Interviewer: A phenylalanine beside a tryptophan on a target loop marks this site, on a DUF922 domain-containing protein from Hymenobacteraceae.

The target is: MRSCLLVVFGLFLSLRGLGQQRDTLIYSMERKLTWADFKGKPKPADRHNGAQITVTINLQVKKVNFWTGKARYDAVAVAFTDASWVKAAYKEAYTLAHEQLHFDIAHLYAETLELELNSLDRTARQKEQVENRLQQYIKDMTAYQELYDQETSGGNNIARQKEWAAKIKKDVSIINKAL

The starting minibinder, 73 residues long, is: QKYTIEDVKKGLLPPRAQELIKEFYKEIGVKNVEEAEANPEKKAMLERYLELLDEFKDFFPPAGEPPPFLFPF

Predicted complex (target, then binder):
């Protein structure tokens, strides 16, 4: 539950012990995006985009082995629903599929990073390397996301959109089998 | 700030670190910090595990804090 509740008796504080942070959605193969997930306000000054998804790769230490000092990592794509938006005129299935592919790309990069990080024995001595690999994957993902928009003209090139969708579907299938 | 048994007792560790410590209790056969502290060998193991987790503290965000990096597309 969240908040909050500043009710009659006016309890608190920051909005809760967990903090009222951002509305987020973790990537799931079983749950596709809907326009209800795009809760942000469109930016009127942005005349180039009908919709925008805002994402990151979230990295956590999943386990640290006491005897060896080795860590296992969990990397997941996360969408920020409060920072993702759509203009009313663009609320249609084709546009949603274009945004879904942005999220699918983030998933591909997150899970590939997870596989790389866990492919070698890593203790705390490698924590700077782990941080550097995360930053490199984010940089590479950002460039790939920009290429996707460039080649599809933001989704307006239907033939290129179909090609990208097929490519990413195949790559996601491959990475999911390797997990 | 280094993690101490007193921090564990007060519930002051980041959530992910708390989860790892709960898994560690199962590994060493105790239910909680009080049982670990009551056995000198297990207390020493817990203290060493806290030192180990402290080496990873950059990966343990405070409760409720989201990742700072947002990428719009």
């Amino acid at each position: 539950m969240r908040s909050c509740l500043l009710v009659v008796f006016g309890l608190f504080l920051s909005l809760r012990g967990l903090g009222q942070q951002r509305d987020t959605l973790i990537y799931s193969m079983e749950r596709k995006l809907t326009w209800a997930d795009f809760k942000g306000k469109p930016k009127p000054a942005d005349r180039h985009n009908g919709a925008q998804i805002t994402v990151t790769i979230n990295l956590q230490v999943k386990k640290v082995n006491f005897w060896t000092g080795k860590a296992r990592y969990d990397a997941v794509a996360v969408a920020f629903t409060d920072a993702s938006w759509v203009k009313a005129a663009y609320k249609e299935a084709y546009t949603l599929a274009h945004e879904q592919l942005h999220f699918d790309i983030a998933h591909l990069y997150a899970e590939t990073l997870e596989l790389e990080l866990n492919s070698l024995d890593r203790t705390a001595r490698q924590k700077e390397q782990v941080e550097n690999r995360l930053q490199q994957y984010i940089k590479d993902m950002t460039a790939y996301q920009e290429l996707y928009d460039q080649e599809t003209s933001g989704g307006n090139n239907i033939a290129r959109q179909k090609e990208w969708a097929a490519k990413i579907k195949k790559d996601v299938s491959i990475i999911n089998k390797a997990l | 700030q280094k993690y101490t048994i007193e921090d564990v007792k007060k519930g002051l560790l980041p959530p992910r670190a708390q989860e790892l410590i709960k898994e560690f209790y199962k590994e060493i056969g105790v239910k909680n910090v009080e049982e670990a502290e009551a056995n000198p060998e297990k207390k020493a193991m817990l203290e060493r595990y806290l030192e180990l987790l402290d080496e990873f503290k950059d990966f343990f965000p405070p409760a409720g804090e989201p990742p700072p990096f947002l990428f719009p597309f």

How should I read the trials?

Designer: Structures and effects on binding alike are a model's plausible guesses, and none is measured. Each trial mutates the template, meaning the best binder so far, and is compared with it.

Interviewer: Should I expect arginine 16 to tyrosine, with proline 72 to asparagine, to leave binding intact or change it?

Designer: Change it, much for the worse, by prediction. Arg16, on a binder helix, hydrogen-bonds to the backbone of target Val61 and Lys62. Tyr16 finds no stable partner, and the binder shifts. Asn72 adds hydrogen bonds to target Gln52 and Thr54, but its own effect can't be separated out.

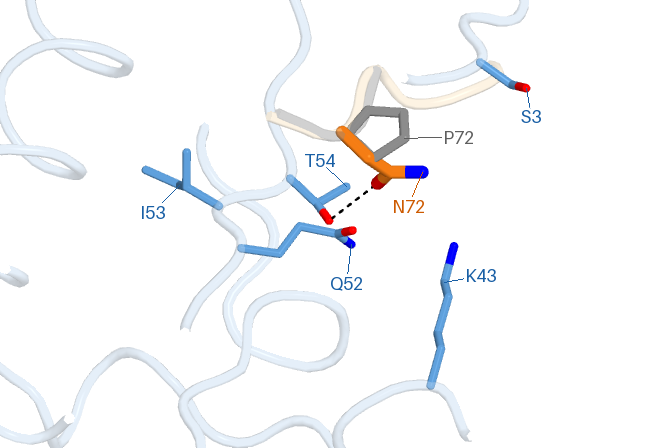
Proline 72 to asparagine, with the old side chain gray, the new one orange, and target residues including Gln52 and Thr54 blue. Only one of the repeated predictions is pictured each time, with dashes for its possible hydrogen bonds; the text goes by what most predictions agree on, which may be fewer bonds.

Interviewer: Explain what tyrosine 49 to tryptophan does to binding.

Designer: It greatly impairs predicted binding. The helical Tyr49 hydrogen-bonds to the backbone of target Val64 and rests against target Phe66. Tryptophan loses that bond and only grazes Phe66, suggesting that the larger ring, with no hydroxyl, fits poorly.

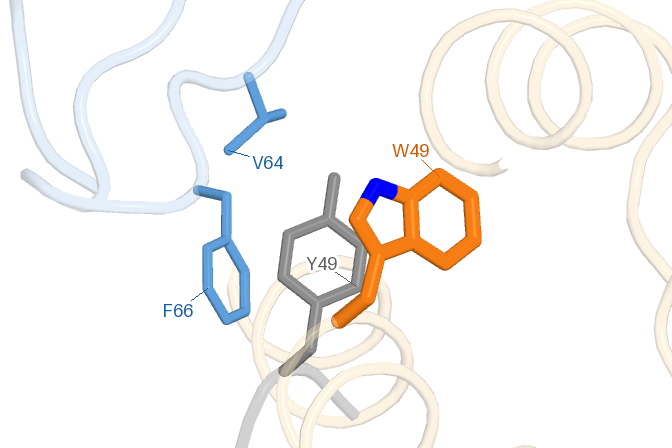
Tyrosine 49 to tryptophan, with target Val64 and Phe66.

Interviewer: Would leucine 70 to histidine, with phenylalanine 71 to isoleucine, hurt how the binder sticks?

Designer: No, it's predicted to help, and both join the template. In the binder's tail, His70 stays against target Phe80, while Ile71 keeps the backbone bond to target Val55 and the contact with Ile138. They give up target Thr54 and Thr56, but the backbone of binder Pro68 now bonds to Thr56, and binder Phe69 reaches target Gln135 and Ile138. The tail may simply sit better, though neither mutation can take sole credit.

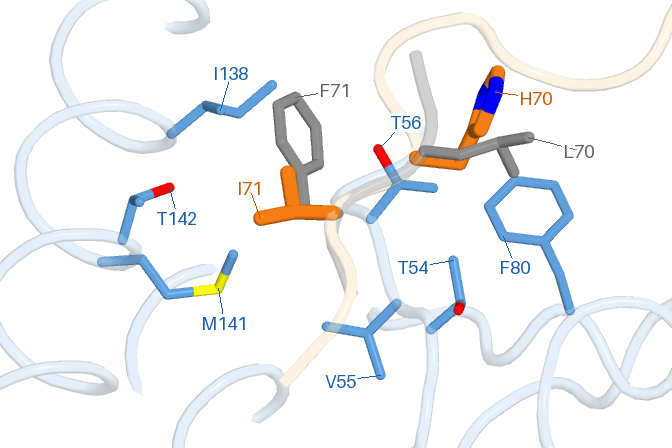
Leucine 70 to histidine and phenylalanine 71 to isoleucine, with target Val55, Thr56, Phe80 and Ile138.

Interviewer: Should I expect methionine 45 to valine, with phenylalanine 59 to isoleucine, to change binding?

Designer: Yes, the prediction is far worse. Helical Val45 keeps target Phe66 but loses Trp67. In the binder's loop, Ile59 keeps target Val61, Tyr73 and Lys127 but loses Val130 and Glu131. Both smaller side chains probably lack reach.

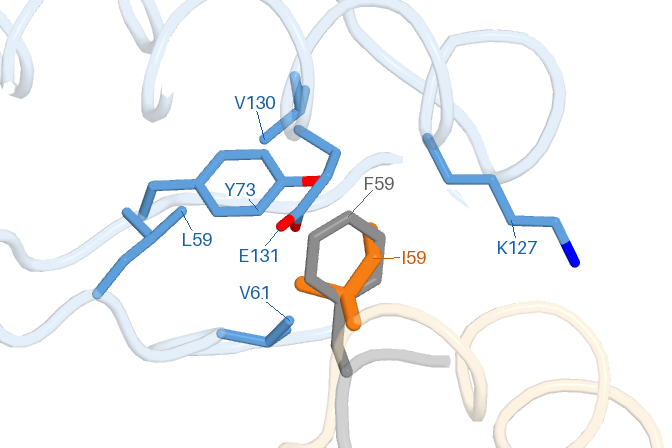
Phenylalanine 59 to isoleucine, with target Val61, Tyr73, Lys127, Val130 and Glu131.

Interviewer: Explain what arginine 16 to tyrosine does together with glycine 64 to aspartate.

Designer: The pair severely impairs modelled binding. Arg16's bonds to the target backbone vanish, and Asp64 holds nothing steadily where the loop glycine brushed target Gln20. The binder moves, and its Pro67 and Pro68 let go of target Thr56.

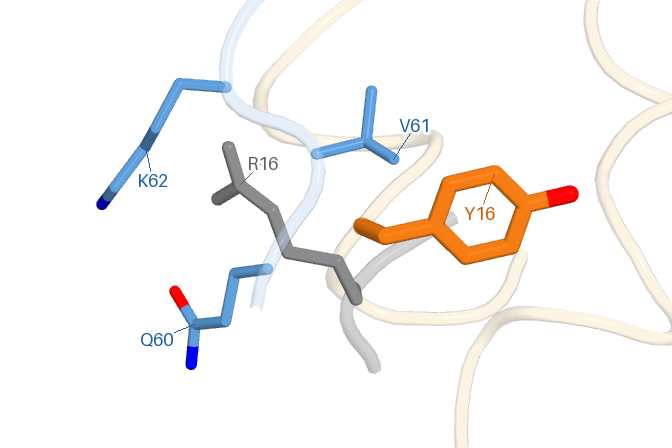
Arginine 16 to tyrosine, with target Gln60, Val61 and Lys62.

Interviewer: Would arginine 16 to tyrosine hurt by itself?

Designer: Yes, it's predicted to hurt badly. The bonds to target Val61 and Lys62 go again, Tyr16 merely skims target Leu15, and the binder shifts. Arginine's long reach and hydrogen-bond donors seem to anchor it to this target strand. That loss could account for both earlier pairings, leaving Asn72 and Asp64 unjudged.

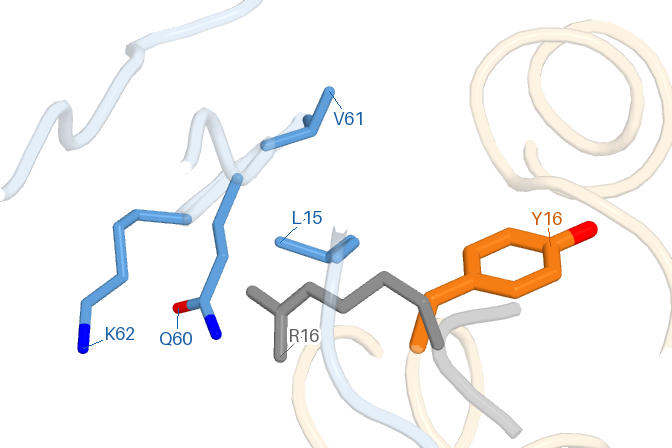
Arginine 16 to tyrosine, with target Leu15, Gln60, Val61 and Lys62.

Interviewer: Should I expect phenylalanine 60 to leucine to leave binding intact or change it?

Designer: Change it for the better, by prediction, so Leu60 enters the template. This loop residue nestles against target Val61, which phenylalanine hardly reached. Binder Arg16 trades target Lys62 for a salt bridge with target Asp74, and binder Glu27 gains a hydrogen bond to target Trp67. The smaller side chain may let its surroundings settle.

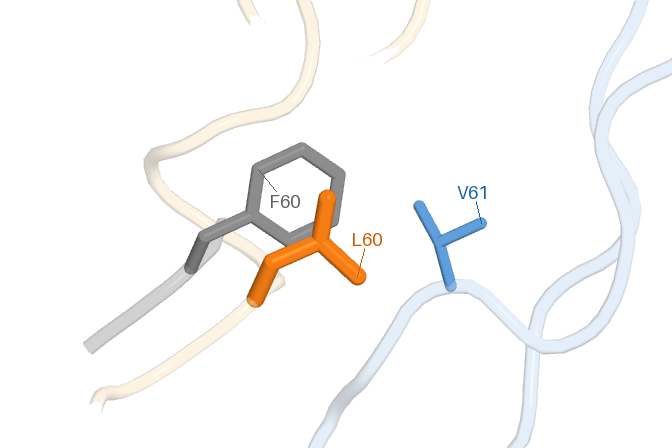
Phenylalanine 60 to leucine, with target Val61.

Interviewer: Explain what glutamate 27 to phenylalanine, with phenylalanine 59 to histidine, does.

Designer: It sharply impairs predicted binding, leaving no reliable placement for the binder. In the template, helical Glu27 bonds to target Trp67, and Phe59 sits among target Leu59, Tyr73, Lys127 and Val130. Removing that bond or putting a polar ring in this largely greasy pocket could be responsible.

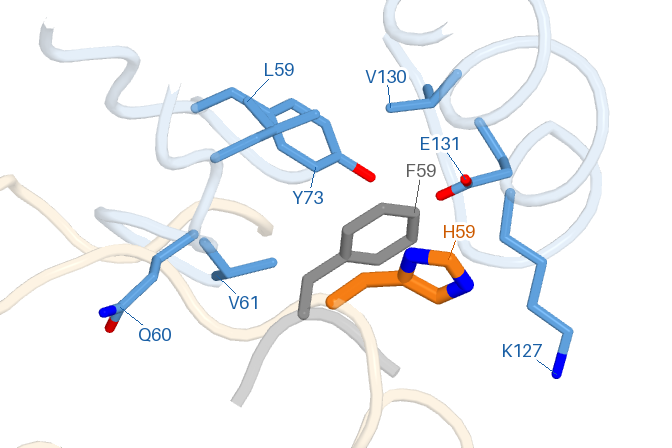
Phenylalanine 59 to histidine, overlaid on the template's pose, with target Leu59, Tyr73, Lys127 and Val130.

Interviewer: Would leucine 60 to proline hurt how it sticks?

Designer: Yes, it's expected to hurt greatly, and no trustworthy complex emerges. Leu60 lies against target Val61, whose backbone pairs with that of binder Phe59. Proline's rigid ring may distort this stretch.

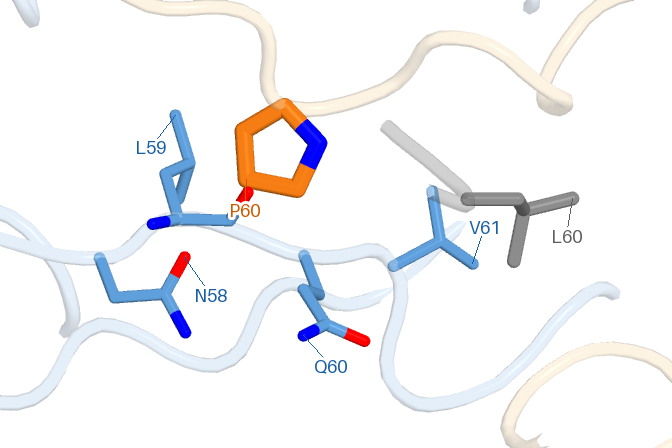
Leucine 60 to proline, overlaid on the template's pose, with target Asn58 through Val61.

Interviewer: Should I expect leucine 60 to tryptophan, with isoleucine 71 to glutamine, to leave binding intact?

Designer: No, computed binding is far worse. Trp60 still touches target Val61, but Gln71 loses the strand pairing with target Val55 and the contact with Ile138. The binder shifts, and its Arg16 salt bridge breaks. Bulk at 60, polarity at 71, or both could be the cause.

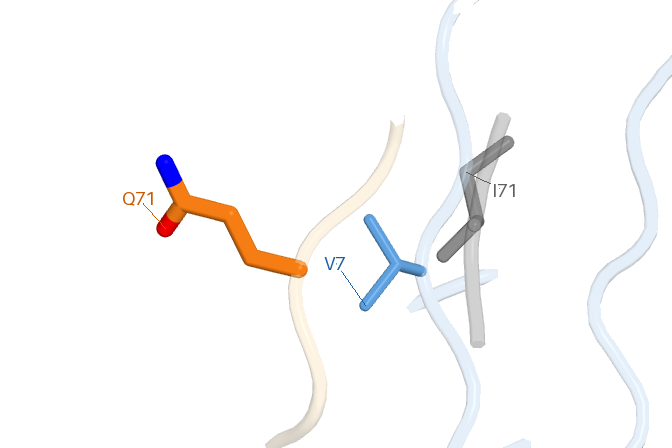
Isoleucine 71 to glutamine, with the template overlaid on the new pose and target Val7 drawn.

Interviewer: Explain what phenylalanine 69 to alanine does.

Designer: It impairs predicted binding, though less drastically. This tail residue keeps its backbone bond to target Thr56 but no longer covers Leu134, Gln135 and Ile138 on the target helix. A methyl group is presumably too small for that patch.

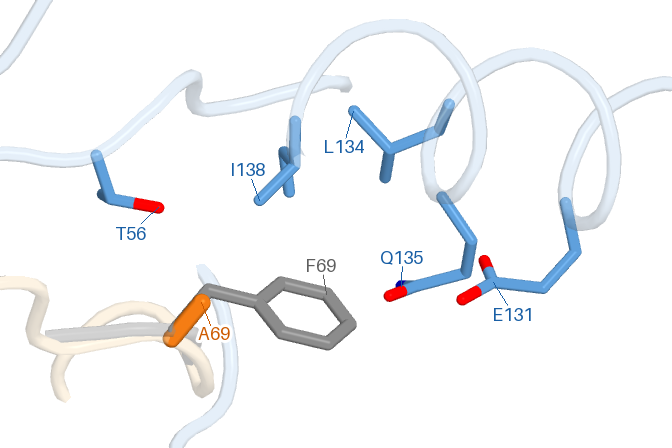
Phenylalanine 69 to alanine, with target Thr56, Leu134, Gln135 and Ile138.

Interviewer: Would phenylalanine 69 to tyrosine hurt?

Designer: No, the model suggests no real effect, and the template keeps Phe69. Tyrosine covers the same patch and adds hydrogen bonds to target Glu131 and Gln135, perhaps only replacing bonds to water. Both alanine and tyrosine cost binder Pro68 its bond to target Thr56, so the ring probably explains their difference.

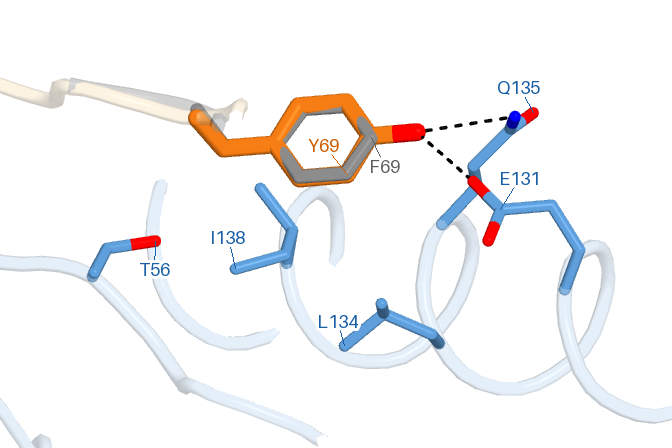
Phenylalanine 69 to tyrosine, with target Glu131, Leu134, Gln135 and Ile138.

Interviewer: Should I expect phenylalanine 24 to lysine to change binding?

Designer: Yes, it's predicted to be much worse, with the binder's position uncertain. Helical Phe24 lies against target Phe66, that loop phenylalanine, as do binder Met45 and Tyr49. A charge probably disrupts this hydrophobic cluster.

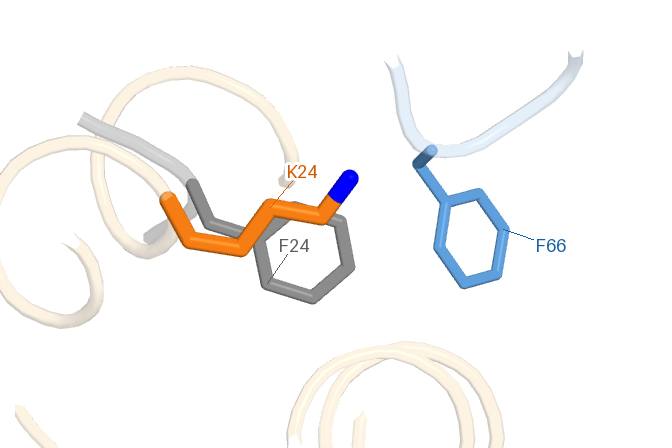
Phenylalanine 24 to lysine, overlaid on the template's pose, with target Phe66.

Interviewer: Explain what leucine 60 to tyrosine, with glycine 64 to arginine, does.

Designer: It strongly impairs modelled binding. Tyr60 still meets target Val61, and Arg64 finds no lasting partner where glycine grazed target Gln21. The binder shifts, and its Pro68 and Phe69 lose their backbone bonds to target Thr56. Either added bulk or lost glycine flexibility might misdirect the tail.

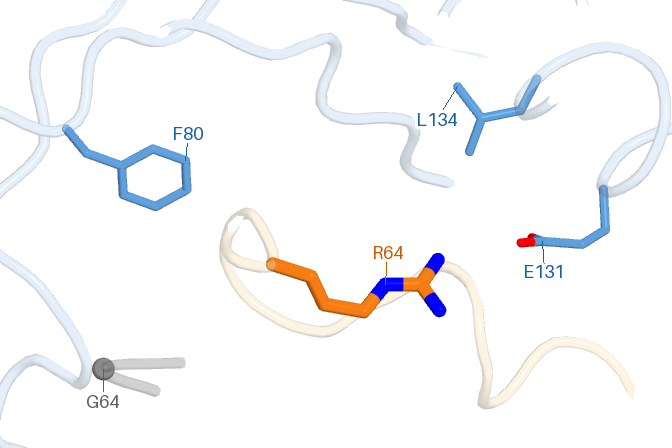
Glycine 64 to arginine, with the template overlaid on the new pose and target Phe80, Glu131 and Leu134 drawn.

Interviewer: Would tyrosine 49 to phenylalanine, with proline 67 to leucine, hurt?

Designer: Yes, it's predicted to hurt a lot. Phe49 stays against target Val64 and Phe66 but loses the hydrogen bond, and binder Arg16 loses its salt bridge. In the loop, Leu67 keeps proline's contacts and adds target Val78. The missing hydroxyl would fit the result for Trp49, but losing proline's stiffness may matter too.

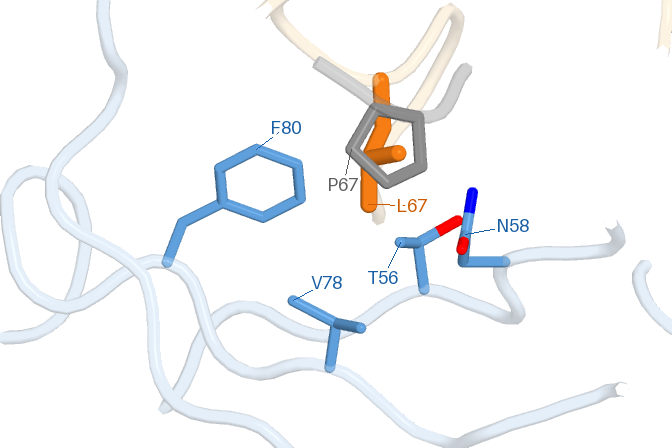
Proline 67 to leucine, with target Thr56, Asn58, Val78 and Phe80.

Interviewer: Which design comes out best overall?

Designer: The one carrying phenylalanine 60 to leucine, leucine 70 to histidine and phenylalanine 71 to isoleucine. It is predicted to bind better than the start, with a confidently modelled interface.

Its sequence is: QKYTIEDVKKGLLPPRAQELIKEFYKEIGVKNVEEAEANPEKKAMLERYLELLDEFKDFLPPAGEPPPFHIPF

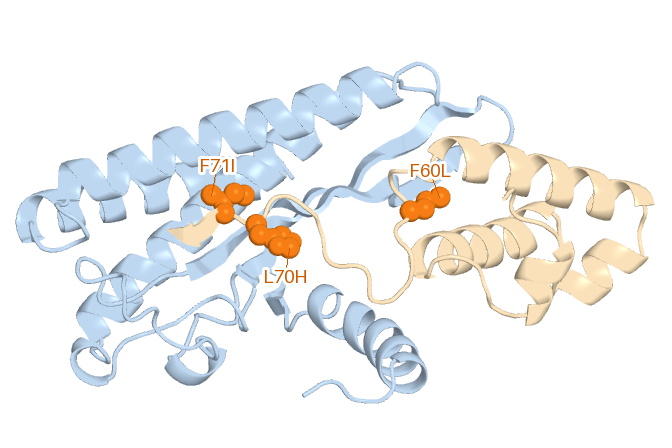
The final complex, with the target pale blue, the binder pale orange, and side chains that differ from the start as orange spheres.

Interviewer: What does this target want from a binder?

Designer: The predictions favor hydrogen bonds to the target's strand backbones, flanked by hydrophobic contacts. Binder Arg16 and Tyr49 supply such bonds through their side chains, and Phe59, Ile71 and the untested Phe73 through their backbones.

They also favor phenylalanine at binder position 24 against target Phe66, leucine at 60 against target Val61, and phenylalanine or tyrosine at 69 against the target helix. Support for binder Met45, Phe59, His70 and Ile71 comes only from paired mutations.

They disfavor tyrosine at 16, lysine at 24, tryptophan at 49, proline at 60 and alanine at 69. Large rings at 60 also look unpromising, and extra hydrogen bonds alone don't guarantee a predicted gain.